Substitutions in a nanobody modelled against ApaG

The target was the Co2+/Mg2+ efflux protein ApaG from Kordiimonas.

Target sequence, possibly a single domain of the protein: MINHEETLMDGVLTFSDVTDGIRVSVQSYFLEGQSTPENGQFIWAYRIQIDNESTQTVRLLRRHWIITEGDGRVKEVTGDGVIGEQPHIEPGGRYIYTSGSPLGQPSGFMKGSYIMEDMNGQEFSVKIPTFSLDSPYSSRRIN

Starting nanobody, numbered sequentially along the chain like the target: EVQLVESGGGVVQPGGSLRLSCVASRITYILLNVAWYRQTPGNQRDWLATIFLDIATYYADSVKGRFTVSRDNAKNTVYLQMNSLRPEDTALYYCRDRNRDYWGQGTLVTVSS

Computed backbone of the complex, before any changes:
Amino acid sequence: MINHEETLMDGVLTFSDVTDGIRVSVQSYFLEGQSTPENGQFIWAYRIQIDNESTQTVRLLRRHWIITEGDGRVKEVTGDGVIGEQPHIEPGGRYIYTSGSPLGQPSGFMKGSYIMEDMNGQEFSVKIPTFSLDSPYSSRRIN
Amino acid sequence: EVQLVESGGGVVQPGGSLRLSCVASRITYILLNVAWYRQTPGNQRDWLATIFLDIATYYADSVKGRFTVSRDNAKNTVYLQMNSLRPEDTALYYCRDRNRDYWGQGTLVTVSS
Repeated sequence: MINHEETLMDGVLTFSDVTDGIRVSVQSYFLEGQSTPENGQFIWAYRIQIDNESTQTVRLLRRHWIITEGDGRVKEVTGDGVIGEQPHIEPGGRYIYTSGSPLGQPSGFMKGSYIMEDMNGQEFSVKIPTFSLDSPYSSRRIN
Repeated sequence: EVQLVESGGGVVQPGGSLRLSCVASRITYILLNVAWYRQTPGNQRDWLATIFLDIATYYADSVKGRFTVSRDNAKNTVYLQMNSLRPEDTALYYCRDRNRDYWGQGTLVTVSS
């Protein structure tokens, strides 16, 4: 299953990692119009591209996020699939999606993993690279 | 503690339409990532559609072209518009917050002639 309508943006900072031939690339961007900094609500979108550079079809089963806020607080999110879907990604295939995360701080970072399933039903973990969540408010409340 | 609340279910004839709504029990909880599911007796919950704010939408093949998920950001409300309903769409419909994995109690949709 390939989402041909979405792409990563050229010239935007991209974080990437490869596990067992599966490449995970992430771009994030601050959503100023959706954030209310005066109320301590800061919102980012992140776009994730998963490239299957292996020789087997894989299925994304579950996700695990570890989210660290600028004050050092850590929260975890686990769940089935991404966006509610457990896509199959064929060799040479690509899956891309956009989602988001709120923080109570003007900065932080995210990392995590996907649990994939190979053609034999064997589960394996794929790293999601650590990526920063930066905003104009992160150090001095820059307008 | 946050619960999601679905509404808008009911009885309709085949070919009819319904619009479901999903809100959070606390008005300050922002619904960023919401997915819709349905469940018939004896079966697992089936994913239907997901929305991230008003920016990105995703659909299961079984409902593409008939169902539309949308969001009113100002009202912090997510909708599922269901058109061309069929008897096999009869189910309990749930919304799910994908950020904290909160679920609603469900709203029943019955499609019968």

All structures and outcomes described here were computational predictions, not laboratory measurements.

The first step was N33->S in the binder's CDR1, where the asparagine had hydrogen-bonded to target S99 and the backbone of G100. The predicted effect was neutral, and the starting design remained the incumbent. The shorter serine made no lasting contact with the target, suggesting that the asparagine's bonds contributed little on balance.

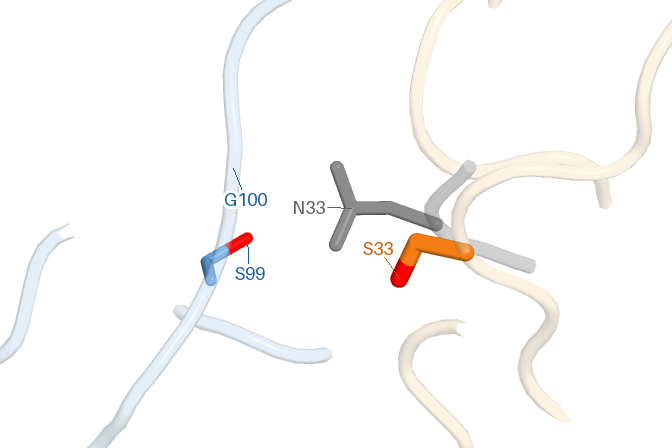
N33->S beside target S99 and G100, with the old side chain in gray, the new one in orange and the target's residues in blue. Only one of the repeated predictions is pictured each time, with dashes for its possible hydrogen bonds; the description keeps to bonds found in a majority of the models.

The next step combined T50->P/R98->P. In CDR2, T50 had packed against target I83 and hydrogen-bonded to its backbone. In CDR3, R98 had bonded to the backbone of target D80 and, through its own backbone, to target R63, whose positive charge lay near its own. The pair was predicted to destabilize the complex severely and was discarded. No reliable binding mode emerged. Proline restricts the backbone and lacks an amide hydrogen, which could have mattered at either site.

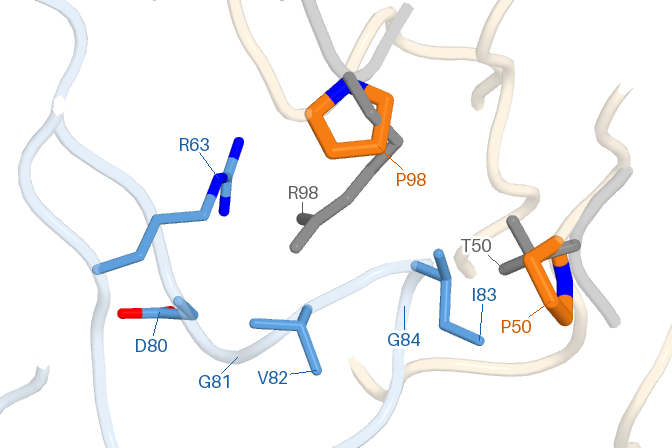
T50->P/R98->P with target R63 and D80 through G84.

R98->L then replaced the same arginine, with its bonds to target D80 and R63, on its own. The modelled interface improved, and this variant became the incumbent. Leucine gave up the D80 bond, kept the backbone bond to R63 and packed against target I83 and G84. It probably helped by removing the repulsion from R63 while adding hydrophobic contact.

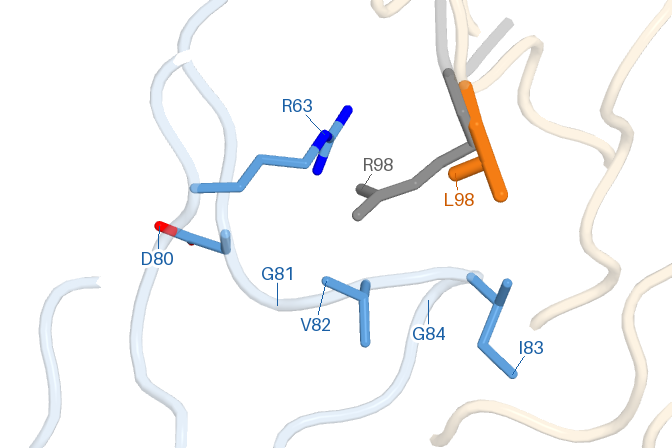
R98->L with target R63 and D80 through G84.

T50->I altered the binder threonine that touched target I83 and bonded to its backbone. This was predicted to weaken binding greatly, and threonine was retained. The variant could not be placed on the target with confidence. Isoleucine is branched like threonine but larger and without a hydroxyl, so a lost hydrogen bond, crowding or both may have been responsible.

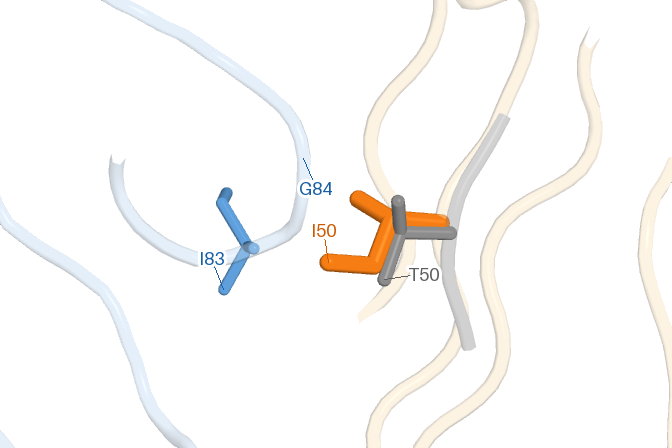
T50->I, laid onto the earlier design's pose, with target I83 and G84.

Y58->L addressed a CDR2 tyrosine that lay against target E6, I83 and Y97 and hydrogen-bonded to E6 and the backbone of T98. The modelled interface deteriorated sharply, so the incumbent stood. No dependable pose was obtained. A purely hydrophobic side chain may have been poorly suited to a site that included an acidic group and exposed backbone.

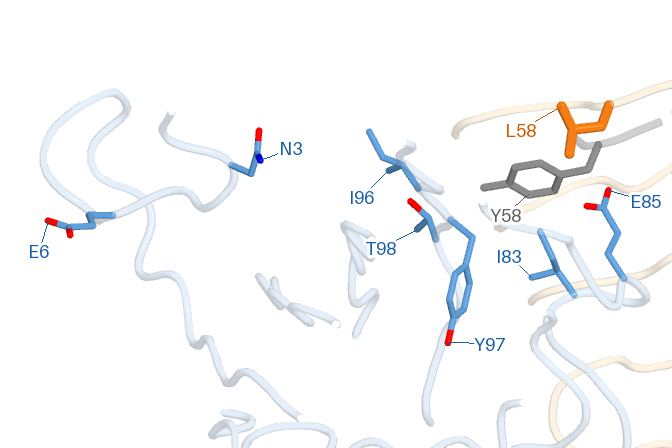
Y58->L among target residues including E6, I83, Y97 and T98.

F52->W enlarged a CDR2 ring that rested on target L31, A45, T98, S99 and G100. The predicted effect was strongly negative, and the substitution was dropped. The complex had no well-defined arrangement, possibly because the wider indole did not fit the space over the small A45 and G100.

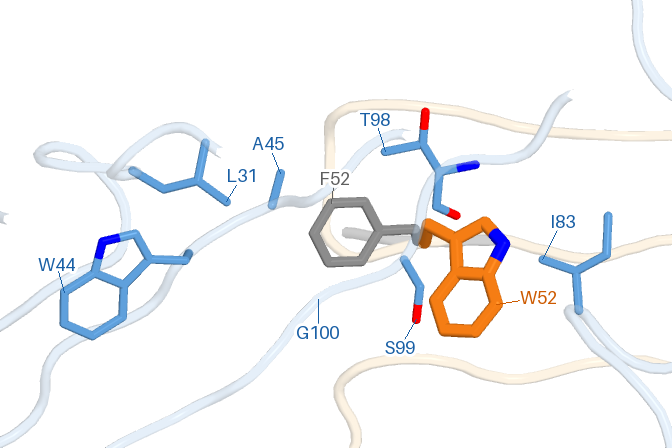
F52->W with target residues including L31, A45 and T98 through G100.

N33->H returned to the binder asparagine bonded to target S99 and the G100 backbone. It was predicted to destabilize the complex markedly and was not kept. Histidine still bonded to S99 and packed against it and target I83, while binder D54 gained a bond to target Q34. However, both residue 33 and binder N99 lost their bonds to G100, and binder L32 left target I43. The rigid ring may have displaced the neighbouring loops.

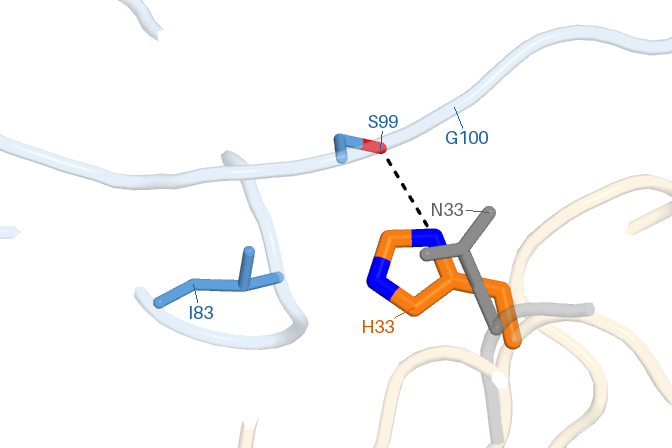
N33->H with target I83, S99 and G100.

F52->L put an aliphatic side chain in place of the binder ring covering target L31, A45 and T98 through G100. A large loss of binding strength was predicted, and phenylalanine stayed. No trustworthy pose was found. Hydrophobicity alone appeared insufficient here, perhaps because leucine could not reproduce the flat face of the ring.

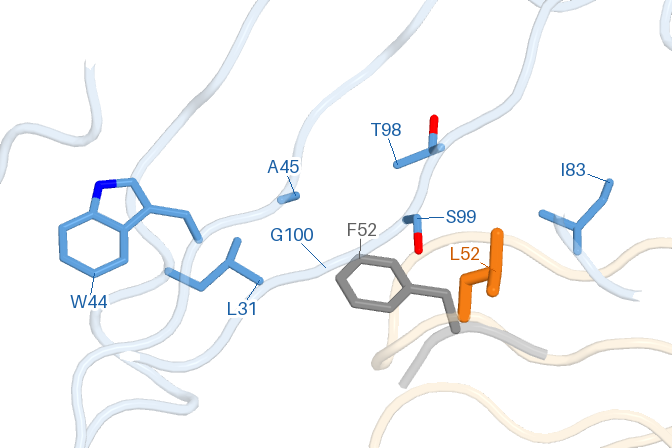
F52->L with target residues including L31, A45 and T98 through G100.

N33->E introduced an acid at the binder position that bonded to target S99 and G100. The substitution was predicted to strengthen binding and joined R98->L in the incumbent. Glutamate bonded to S99 alone, and binder framework residue Y37 came to rest on target G84. Meanwhile binder L98 lost its backbone bond to target R63, and binder N99 its bond to G100. A flexible carboxylate may have been a better partner for the serine hydroxyl, although the contacts did not fully explain the gain.

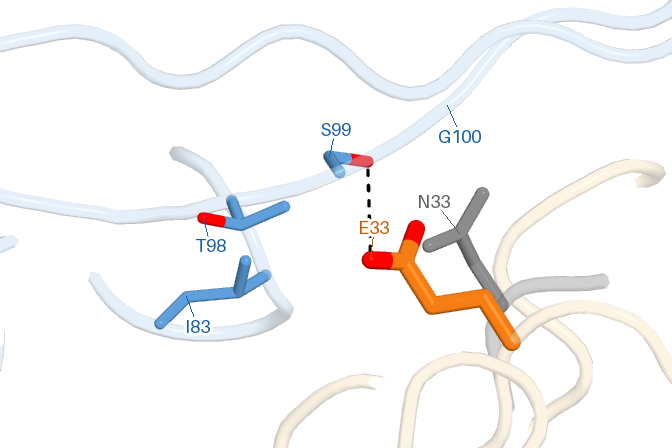
N33->E with target I83, T98, S99 and G100.

A56->G/Y58->F changed two CDR2 residues. A56 had only grazed target T98, whereas Y58 had bonded to target E6 and the T98 backbone and packed against E6, I83 and Y97. Together they had a strongly negative predicted effect and were set aside. Glycine had no persistent contact, and phenylalanine packed against E6, I83, Y97 and T98 without hydrogen bonds. The missing hydroxyl or a looser loop could have been the cause, but the two were not separated.

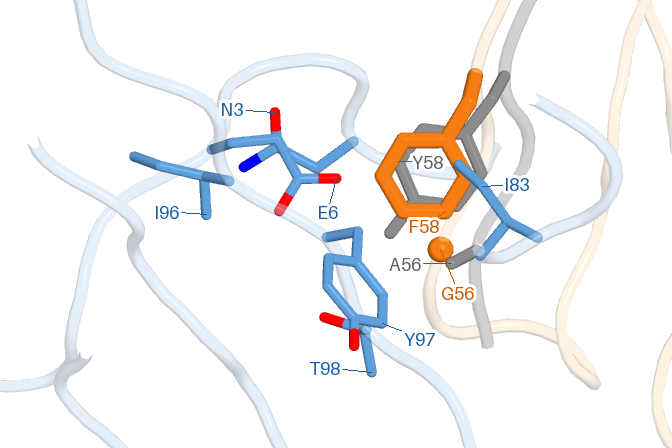
A56->G/Y58->F with target residues including E6, I83, Y97 and T98.

In the following step, Y58->W replaced the binder tyrosine and its bonds to target E6 and T98 with a larger aromatic. The modelled interface deteriorated substantially, leaving the incumbent in place. Tryptophan packed against target I83, Y97 and T98 and bonded to target N3, and binder L98 regained its bond to target R63. The tyrosine's own bonds were gone, and the bulky ring presumably matched this partly polar site less well.

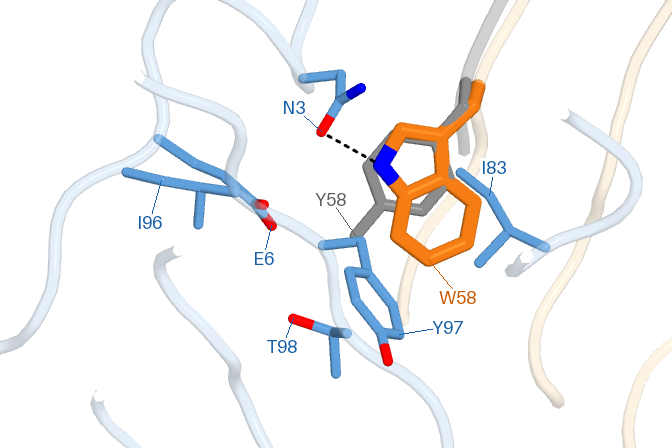
Y58->W with target residues including N3, E6, I83, Y97 and T98.

N99->L changed a CDR3 residue that by then only brushed target P102. Predicted binding was essentially unchanged, and the substitution was not adopted. Leucine packed against P102, but binder L32 lost its contact with that proline, so one hydrophobic contact seemed simply to have replaced another.

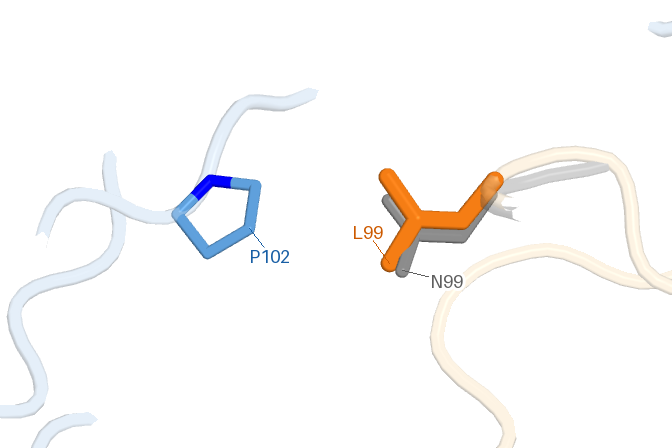
N99->L beside target P102.

F52->Y added a hydroxyl to the binder ring lying on target L31, A45 and T98 through G100. The modelled interface neither improved nor deteriorated, and the incumbent kept phenylalanine. Tyrosine preserved the packing except at T98 and bonded to the backbone of target W44. The shared ring shape was probably what mattered, with the added bond bringing no net benefit.

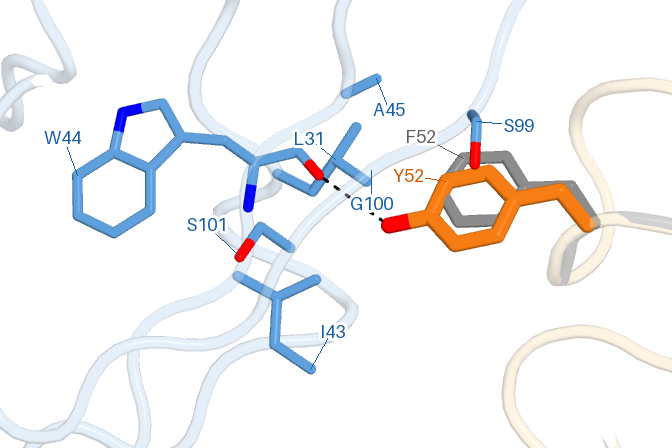
F52->Y with target residues including L31, W44, A45, S99 and G100.

Y58->N placed a small amide where the binder tyrosine had engaged target E6, I83, Y97 and T98. The predicted effect was negligible, and tyrosine was carried forward. Asparagine touched only I83, while binder A56 settled against target T98 and binder F52 lost contact with it. The tyrosine's ring and hydrogen bonds were therefore not indispensable. A small polar residue may have let the loop readjust where more hydrophobic replacements did not, but the contacts left this unresolved.

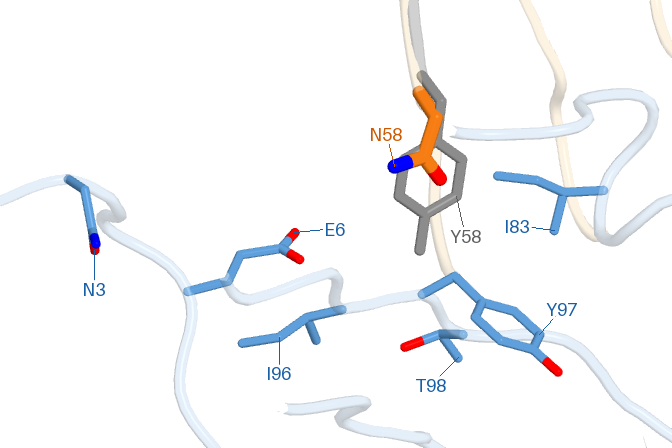
Y58->N with target residues including E6, I83, Y97 and T98.

L32->I exchanged a CDR1 leucine, packed against target P102, for its isomer. It was predicted to leave the stability of the complex about the same and was not taken up. Isoleucine also lay against P102, suggesting that this contact was insensitive to side-chain branching.

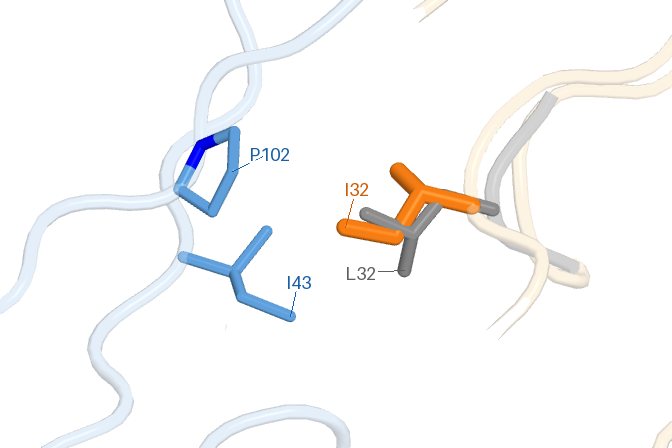
L32->I with target I43 and P102.

F52->R brought a positive charge to the binder position facing target L31, A45 and T98 through G100. Binding was predicted to weaken drastically, and the variant was rejected. It yielded no credible pose. The long, charged side chain likely suited this uncharged patch poorly.

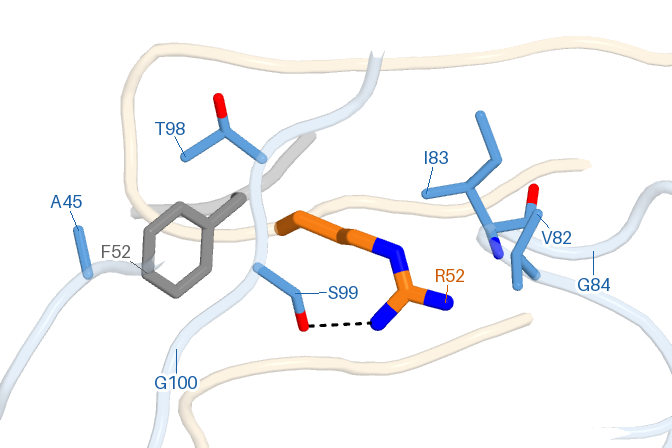
F52->R with target residues including A45, I83 and T98 through G100.

I30->R/N99->Q altered two binder residues that were scarcely engaged in the incumbent. I30, in CDR1, had no consistent contact, and N99 only skimmed target P102. The pair was predicted to stabilize the complex and was incorporated into the incumbent. Arginine hydrogen-bonded to the side chain and backbone of target Q34 and to target Q41, and glutamine reached the backbone of target G100. Longer polar side chains apparently found partners that had been out of reach, although neither substitution was tested alone.

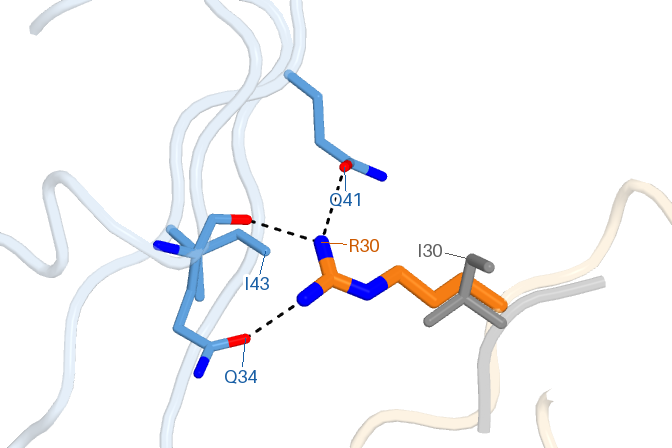
I30->R with target Q34, Q41 and I43.

F52->D placed a short acid at the site where the binder ring covered target L31, A45 and T98 through G100. The modelled interface deteriorated greatly, and the incumbent was retained. Aspartate touched and bonded to S99 only, while binder R30 lost its bonds to target Q34 and binder L32 its packing on target I43. Removing the ring seemed to loosen CDR1 as well.

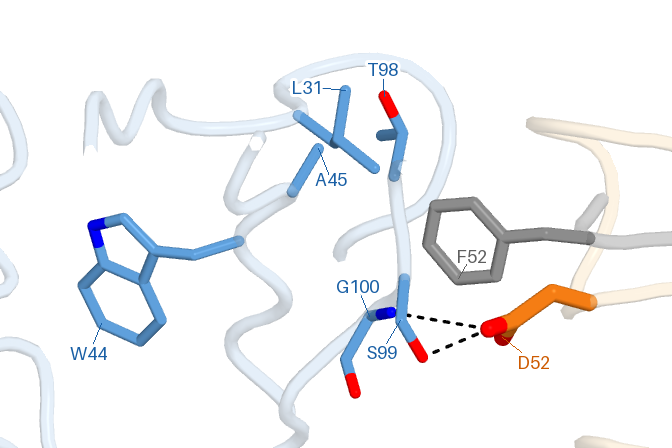
F52->D with target residues including L31, A45 and T98 through G100.

The best design overall carried I30->R/N33->E/R98->L/N99->Q. It had a confidently modelled interface and was predicted to bind far more strongly than the starting nanobody.

Final sequence: EVQLVESGGGVVQPGGSLRLSCVASRITYRLLEVAWYRQTPGNQRDWLATIFLDIATYYADSVKGRFTVSRDNAKNTVYLQMNSLRPEDTALYYCRDLQRDYWGQGTLVTVSS

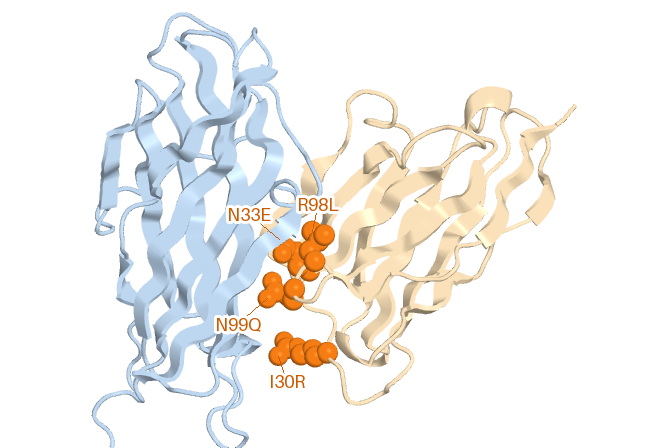
The final complex, with the target in pale blue, the binder in pale orange and the side chains that differ from the start as orange spheres.

The predictions favored a binder with a phenylalanine or tyrosine ring at position 52, over target L31, A45, S99 and G100. Around target I83 and G84 they favored threonine at binder position 50 and leucine rather than arginine at 98, close to the positive target R63. Framework residues Y37 and W47, which were never varied, also bonded to the target backbone there. Binder position 58 accepted tyrosine or asparagine, and 32 accepted leucine or isoleucine against target P102. Polar contacts were best supplied by binder E33, facing target S99, and by the pair R30 and Q99, reaching target Q34, Q41 and G100. The predictions argued against tryptophan, leucine or a charged residue at binder position 52, isoleucine at 50, histidine at 33, and leucine or tryptophan at 58, as well as the combinations T50->P/R98->P and A56->G/Y58->F.